Designing a minibinder against acetoacetyl-CoA synthetase

How can a small helical protein grip a surface that mixes exposed hydrophobic side chains with charges of both signs? It has to cover the nonpolar parts without leaving a charge buried and unpaired, all while keeping its own fold. Here a 66-residue minibinder faces that problem on acetoacetyl-CoA synthetase from a laurasiatherian mammal.

Target sequence, possibly a single domain: MLGRSDGTLNPNGVRFGSSEIYNIVEAFEEVADSLCVPQYNKDGEERVLLFLKMASGHSFGPELVKSICNAIRVGLSARHVPSLILETKGIPYTLNGKKVEVAVKQIIAGKAVEHRGAFSNPEALDLYRDIPELQDF

Starting binder: MREEIMLALMNAKNEEEFDRALDIAFDYMFNADDDDDANTVYYMFIFFDRVKRRFRRRMRRERRAQ

Backbone model:
């Protein structure tokens, strides 16, 4: 965390400014969109997840993942590198055009999300329910 | 060489030492001349996640002991 604010300010934790991640990641021509959210385990430990929506004609794979990790490491720090990078088919947004980090965090934690009318693309939320790669945390 | 990186990660005494060790570990991973498949990258992420979590737990324990 280098002093940028996010939805939850915590300069002394593992929390960091998601906008700094987005600026680096979305500069990749292979990436159409991205979403950075925390996940918590039963012990209250946090890890950072990065979801990538691929641009048309590009595929998700280990070479891209390595390149993105290195760009984040060099542009910010090794501590900013997400713990897991996954592909997604959609990123949910509010009607005001803001990424929906909080609702996705809640869905990953197994919680229901109400007020689907607050989102421009509420069906994208369903993509984050019961993701197999996240179940071992 | 890998063993030295592991020891640096496990023995880091503060956030700065851990960040340096983690940076070295990522640099080693990225510069490896092994074009392994997706499984290798996946296992590296799982491993680094465990190392980061162990470090956080150790720092919490040390703060409580003070």
């Amino acid at each position: 965390m280098l002093g940028r604010s996010d939805g939850t300010l915590n300069p002394n934790g593992v929390r960091f400014g998601s906008s700094e991640i987005y600026n680096i990641v979305e500069a990749f021509e292979e990436v159409a969109d991205s979403l950075c959210v925390p996940q918590y385990n039963k012990d209250g430990e946090e890890r950072v997840l990065l979801f990538l929506k691929m641009a048309s004609g590009h595929s998700f794979g280990p070479e891209l993942v390595k390149s993105i990790c290195n760009a984040i490491r060099v542009g910010l720090s090794a501590r900013h590198v997400p713990s897991l990078i996954l592909e997604t088919k959609g990123i949910p947004y509010t009607l005001n055009g803001k990424k929906v980090e909080v609702a996705v965090k809640q869905i990953i934690a197994g919680k229901a999300v109400e007020h689907r009318g607050a989102f421009s693309n509420p069906e994208a939320l369903d993509l984050y329910r019961d993701i197999p790669e996240l179940q071992d945390f | 060489m890998r063993e030295e990186i592991m020891l640096a990660l496990m023995n880091a005494k503060n956030e700065e030492e851990f960040d340096r060790a983690l940076d070295i570990a990522f640099d080693y991973m990225f510069n490896a001349d092994d074009d392994d498949d997706a499984n290798t990258v996946y296992y590296m992420f799982i491993f680094f996640d465990r190392v980061k979590r162990r470090f956080r737990r150790r720092m919490r324990r040390e703060r409580r002991a003070q």

Every structure and every effect on binding described here comes from computation, not experiment. All mutations are in the binder, and each mutant is made from and compared with the reference, the best design so far.

1. Q: Binder loop residue D37 grazes target P62, while D35 in the loop and R56 in helix 3 have no steady contact. What follows from D35→E, D37→W and R56→V?

A: The predicted effect is negative, and the mutant cannot be placed reliably on the target. These peripheral positions offer little contact to lose, so the cause is unclear.

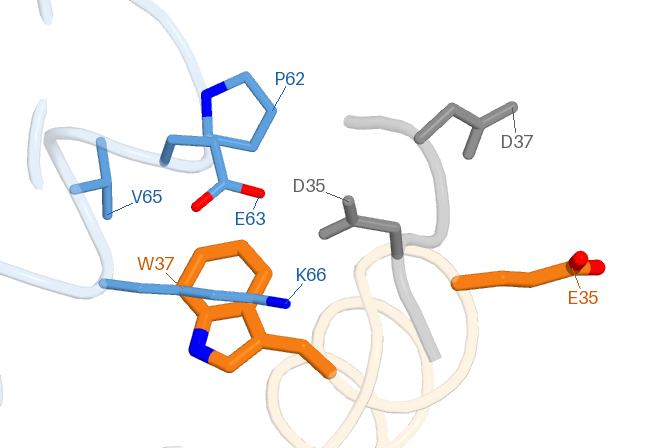
D37→W and D35→E overlaid on the reference pose near target P62, E63, V65 and K66, with old side chains gray, new ones orange and target residues blue. Only one of the repeated predictions is pictured each time, with dashes for its possible hydrogen bonds; a bond that most other predictions lack is treated as absent in the text.

2. Q: F30 in helix 2 rests against target K66 and N70. K52 in helix 3 hydrogen-bonds to target S83 and the V81 backbone. How do F30→N and K52→Y fare?

A: The pair is expected to reduce affinity, and the binding mode is uncertain. Asparagine offers less nonpolar surface and tyrosine lacks lysine's flexible amine, so either could be responsible.

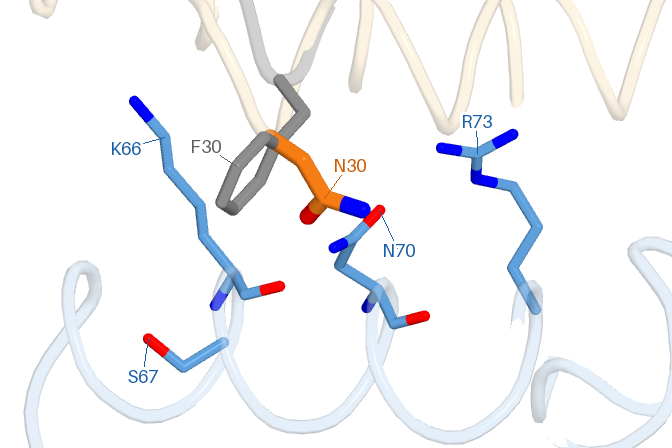
F30→N overlaid on the reference pose, with target K66, N70 and R73.

3. Q: V41 in helix 3 touches target P62 and V65. What does V41→A do?

A: Predicted binding weakens, with no dependable pose. Removing two methyl groups probably leaves this hydrophobic patch poorly covered.

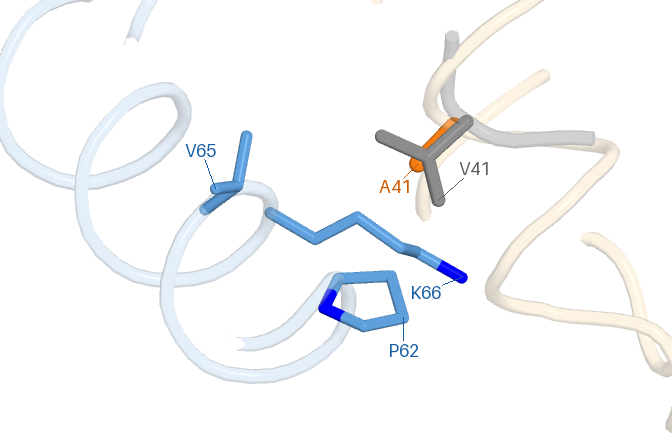
V41→A beside target P62, V65 and K66.

4. Q: Loop residue E15 forms a salt bridge with target R79, D27 in helix 2 forms one with target R73, and F30 meets target K66 and N70. What about E15→Y, D27→E and F30→M?

A: The predicted effect is negative, and the complex is not modelled with confidence. Tyrosine removes a charge partner for R79, though the other mutations may also contribute.

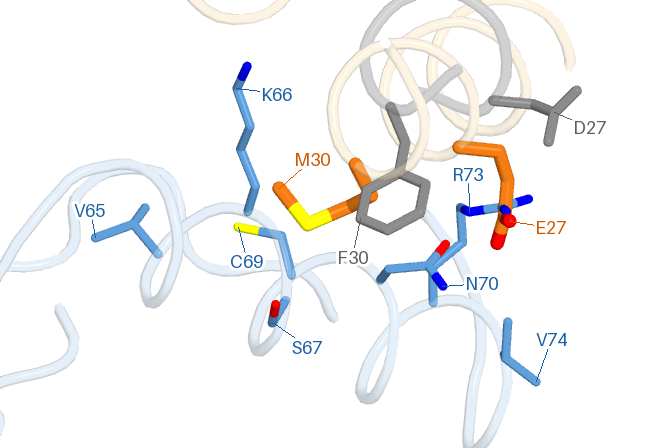
F30→M and D27→E overlaid on the reference pose near target K66, C69, N70 and R73.

5. Q: R53 in helix 3 lies against target F137 and pairs with target E45. What happens with R53→D?

A: Affinity is expected to fall, and no clear pose emerges. Aspartate likely repels E45 and is too short to replace arginine's packing.

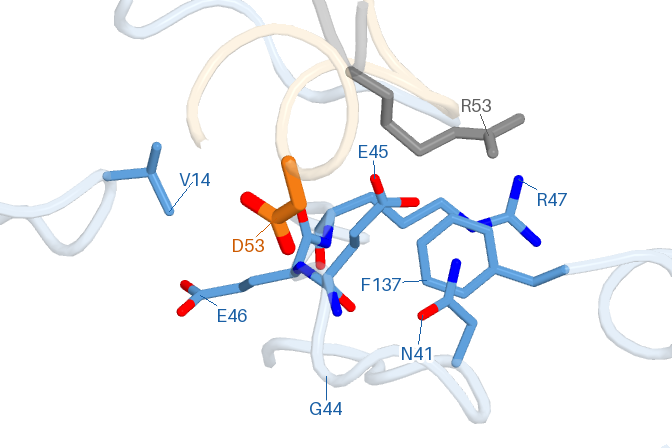
R53→D overlaid on the reference pose, with target E45, R47 and F137.

6. Q: F45 in helix 3 covers target V65, S83, L84 and I85. F30 touches target K66 and N70, and R53 touches target E45 and F137. How does F30→Q with F45→E and R53→Y compare?

A: The combination is expected to reduce affinity, and its placement is unreliable. A carboxylate on a hydrophobic patch is a plausible cost, as is the loss of arginine's charge, but neither is tested separately here.

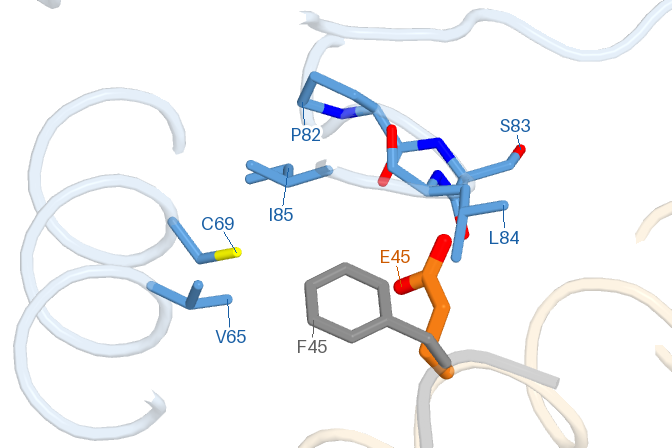
F45→E overlaid on the reference pose, facing target V65, S83, L84 and I85.

7. Q: R57 in helix 3 forms a salt bridge with target E45. What is the effect of R57→K?

A: The predicted effect is neutral, and the reference stays. Lysine keeps the positive charge, but the pose is too uncertain to show that the bridge survives.

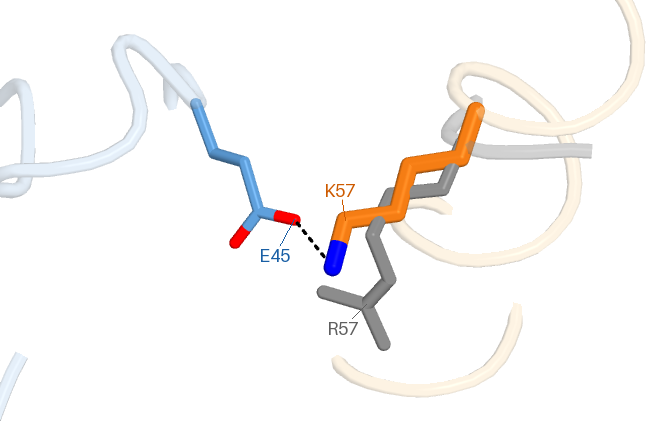
R57→K next to target E45.

8. Q: D49 in helix 3 pairs with target R47 and hydrogen-bonds to target S83, while F30 lies on target K66 and N70. What do F30→K and D49→E bring?

A: Predicted affinity drops, with no trustworthy pose. Lysine may be repelled by target K66, or the longer glutamate may fit poorly against S83.

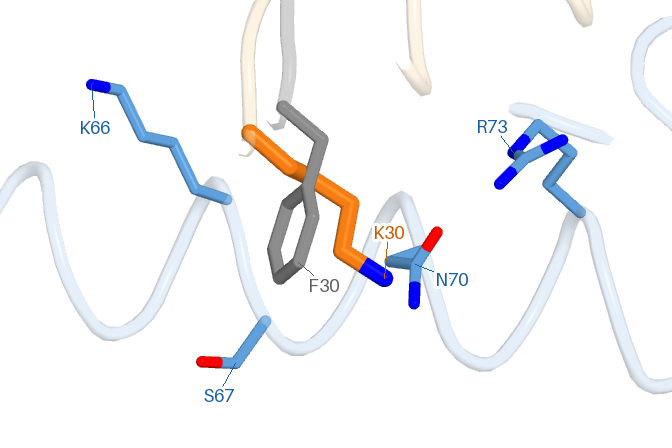
F30→K overlaid on the reference pose near target K66, N70 and R73.

9. Q: E15 pairs with target R79, and A38 in helix 3 touches only target P62. What comes of E15→D and A38→M?

A: The predicted effect is strongly positive, and this mutant becomes the reference. D15 keeps the salt bridge and also packs against R79, while M38 reaches across target F60, G61, P62 and V65. Elsewhere, binder D36 pairs with target K66 and Y42 meets target L84, though F30 leaves K66 and N70. Wider hydrophobic coverage by methionine is an appealing explanation, but the two mutations share the credit.

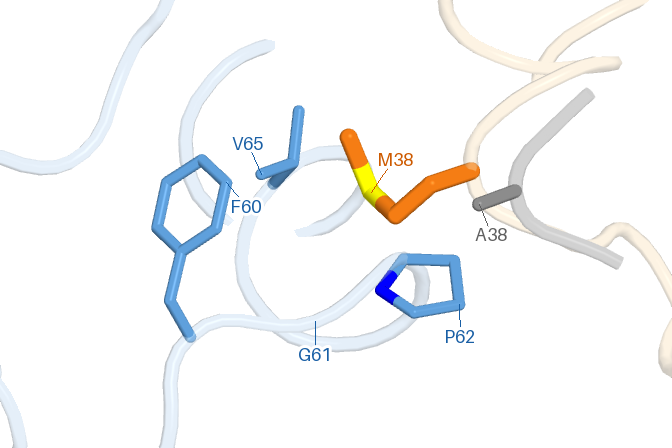
A38→M with target F60, G61, P62 and V65.

10. Q: D23 in helix 2 pairs with target R73, and D49 hydrogen-bonds to target S83. K52 now touches target N12 as well as the V81 backbone. What results from D23→A, D49→A and K52→M?

A: The set is expected to reduce affinity sharply, and the pose becomes uncertain. None of the new side chains can make these polar bonds, which probably help to position both helices.

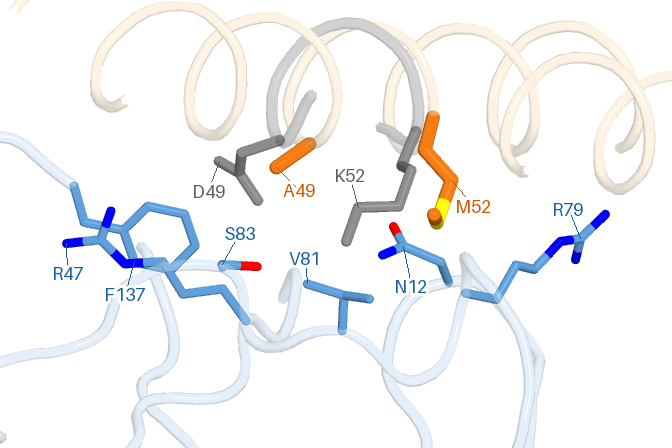
K52→M and D49→A overlaid on the reference pose near target N12, R47, V81 and S83.

11. Q: D49 packs against and hydrogen-bonds to target S83. What does D49→P do alone?

A: The predicted effect is strongly negative, with no convincing pose. Proline gives up the hydrogen bond and likely distorts helix 3, so the loss may reflect the fold as much as the contact.

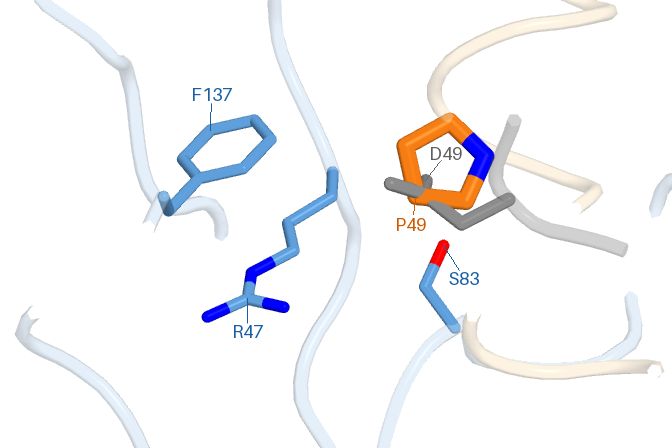
D49→P beside target R47, S83 and F137.

12. Q: The backbone of loop residue D33 hydrogen-bonds to target K66, Y42 in helix 3 touches target L84, and K52 meets target N12 and V81. How do D33→T, Y42→F and K52→A perform?

A: Modelled affinity declines. T33 keeps the backbone bond and F42 touches L84 and target E133, but A52 only brushes N12. Losing lysine's bond to the V81 backbone may outweigh new contacts elsewhere, such as binder F18 on target R79.

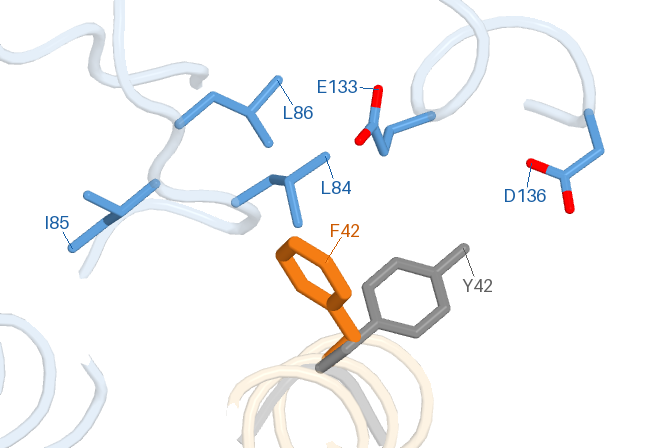
Y42→F near target L84, I85 and E133.

13. Q: N31 in helix 2 has no steady contact with the target. What does N31→S change?

A: Predicted affinity is about the same, and the reference stays. Serine makes no steady contact either, which probably explains the tolerance. Binder F30 regains target K66 and R56 bonds to the target E46 backbone, without net benefit.

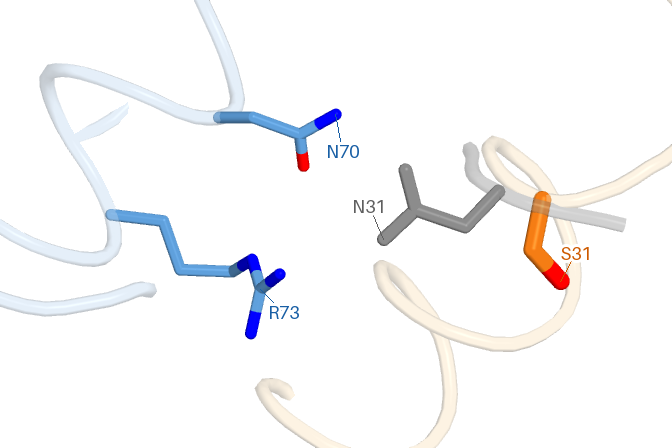
N31→S with target N70 and R73.

14. Q: F55 in helix 3 only grazes target R79. What follows from F55→M?

A: This mutation is expected to reduce affinity greatly, and no reliable pose is found. So light a contact does not explain the loss; the ring may support the binder's own helical packing.

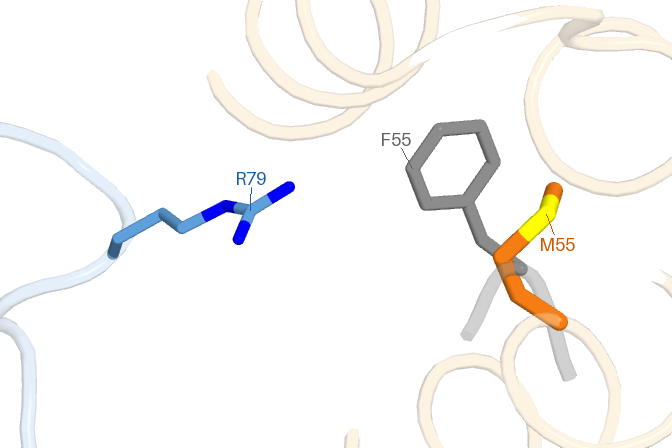
F55→M near target R79.

15. Q: In the current reference, F30 touches only target C69. How does F30→L fare?

A: It is expected to enhance affinity, and the mutant becomes the reference. L30 contacts target K66, C69 and N70, and binder D27 now packs against target R73. Leucine's compact, nonpolar shape seems to fit this target helix better than the ring. The earlier N, M, Q and K substitutions all came with other mutations, so they cannot be ranked individually.

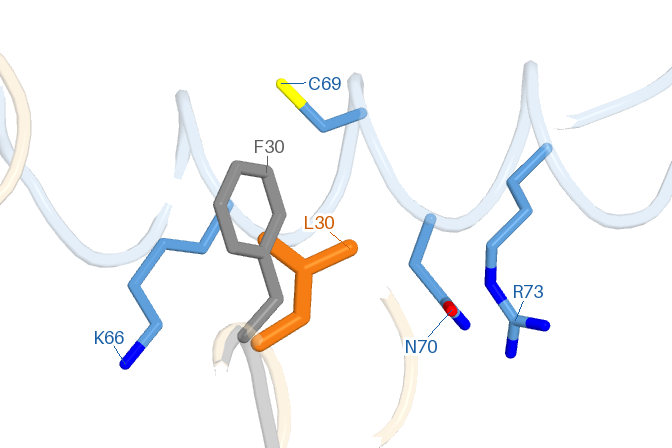
F30→L against target K66, C69, N70 and R73.

16. Q: L30 sits on target K66, C69 and N70, and M44 in helix 3 brushes target C69. What about L30→I with M44→R?

A: The predicted effect is negative. I30 keeps only N70, R44 brings a positive charge close to target K66, and binder V41 loses its contact with K66. Isoleucine's branching next to the backbone, charge repulsion, or both could be the cause.

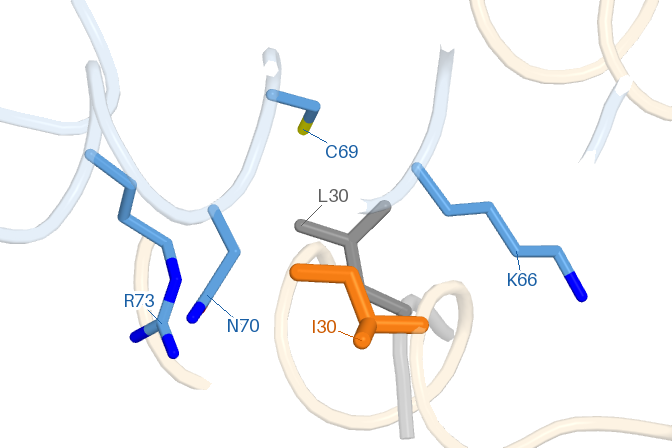
L30→I beside target K66, C69, N70 and R73.

17. Q: F26 in helix 2 lies on target R73, A78 and V81, while F45 covers target V65, C69, S83, L84 and I85. What do F26→K and F45→V do?

A: Predicted affinity falls steeply, and the binding mode is unresolved. Lysine would put a like charge beside R73, and valine is probably too short to span its patch.

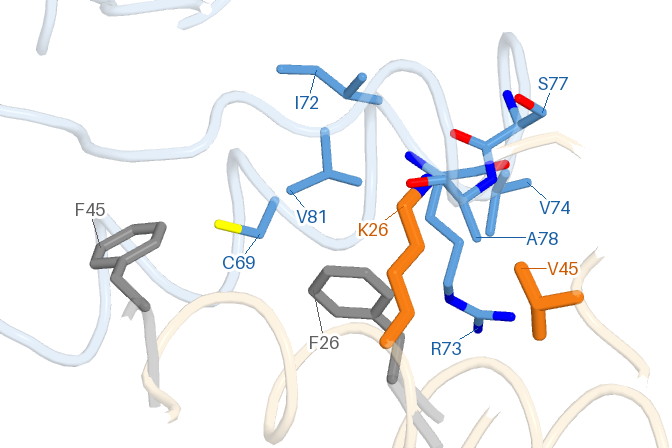
F45→V and F26→K overlaid on the reference pose near target C69, R73, A78 and V81.

18. Q: A21 in helix 2 has no steady target contact. F26 meets target R73, A78 and V81, and F45 spans the patch around target V65 and L84. What results from A21→V, F26→Y and F45→M?

A: The predicted effect is positive, and this mutant becomes the reference. V21 stays out of the interface, Y26 keeps the ring's partners, and M45 retains target V65, L84 and I85 while releasing C69 and S83. Binder F18, D23 and I46 gain packing on target R79, R73 and L84, respectively. Flexible methionine may let the helices settle closer, but no one mutation can be credited.

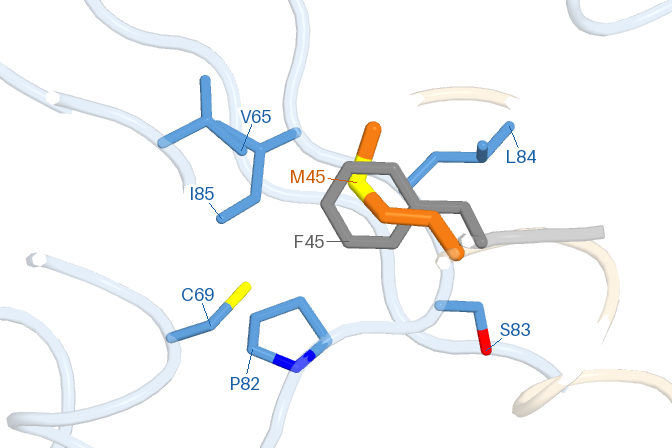
F45→M facing target V65, C69, S83, L84 and I85.

The best design overall carries E15→D, A21→V, F26→Y, F30→L, A38→M and F45→M. Its interface is modelled with confidence, and its predicted binding is far better than that of the start.

Final binder: MREEIMLALMNAKNDEEFDRVLDIAYDYMLNADDDDDMNTVYYMMIFFDRVKRRFRRRMRRERRAQ

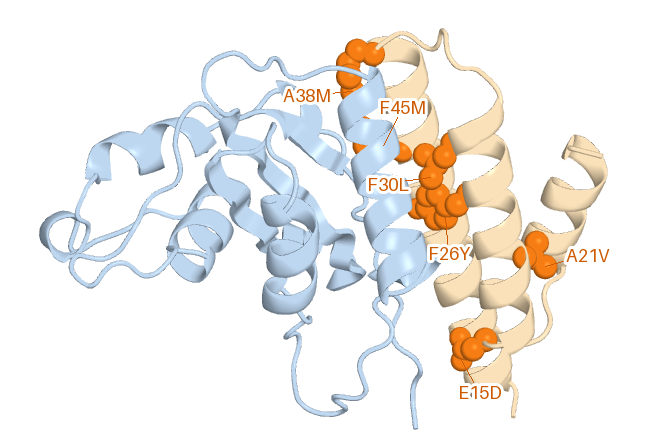
The final complex, with the target pale blue, the binder pale orange and side chains that differ from the start as orange spheres.

What does this target want? The predictions favor a hydrophobic center, with binder M38, V41, Y42, M45 and I46 covering the surface around target P62, V65, L84 and I85. They also favor leucine at binder position 30, against target C69, and an aromatic ring at 26, against target R73, A78 and V81.

Around that center, the favored designs match charges. Binder D15 and D19 face target R79, D23 and D27 face target R73, and D36 faces target K66. Binder R53, R57 and R60 face target E45, while D49 and K52 hydrogen-bond to target S83 and the V81 backbone.

The clearest predicted costs, each seen alone, come from shrinking binder V41, reversing the charge of R53, putting proline at 49 and replacing F55 with methionine. Combined mutants also suggest avoiding positive charges near target K66 or R73, a short or acidic side chain at binder position 45, and the loss of the polar groups at 23, 49 and 52.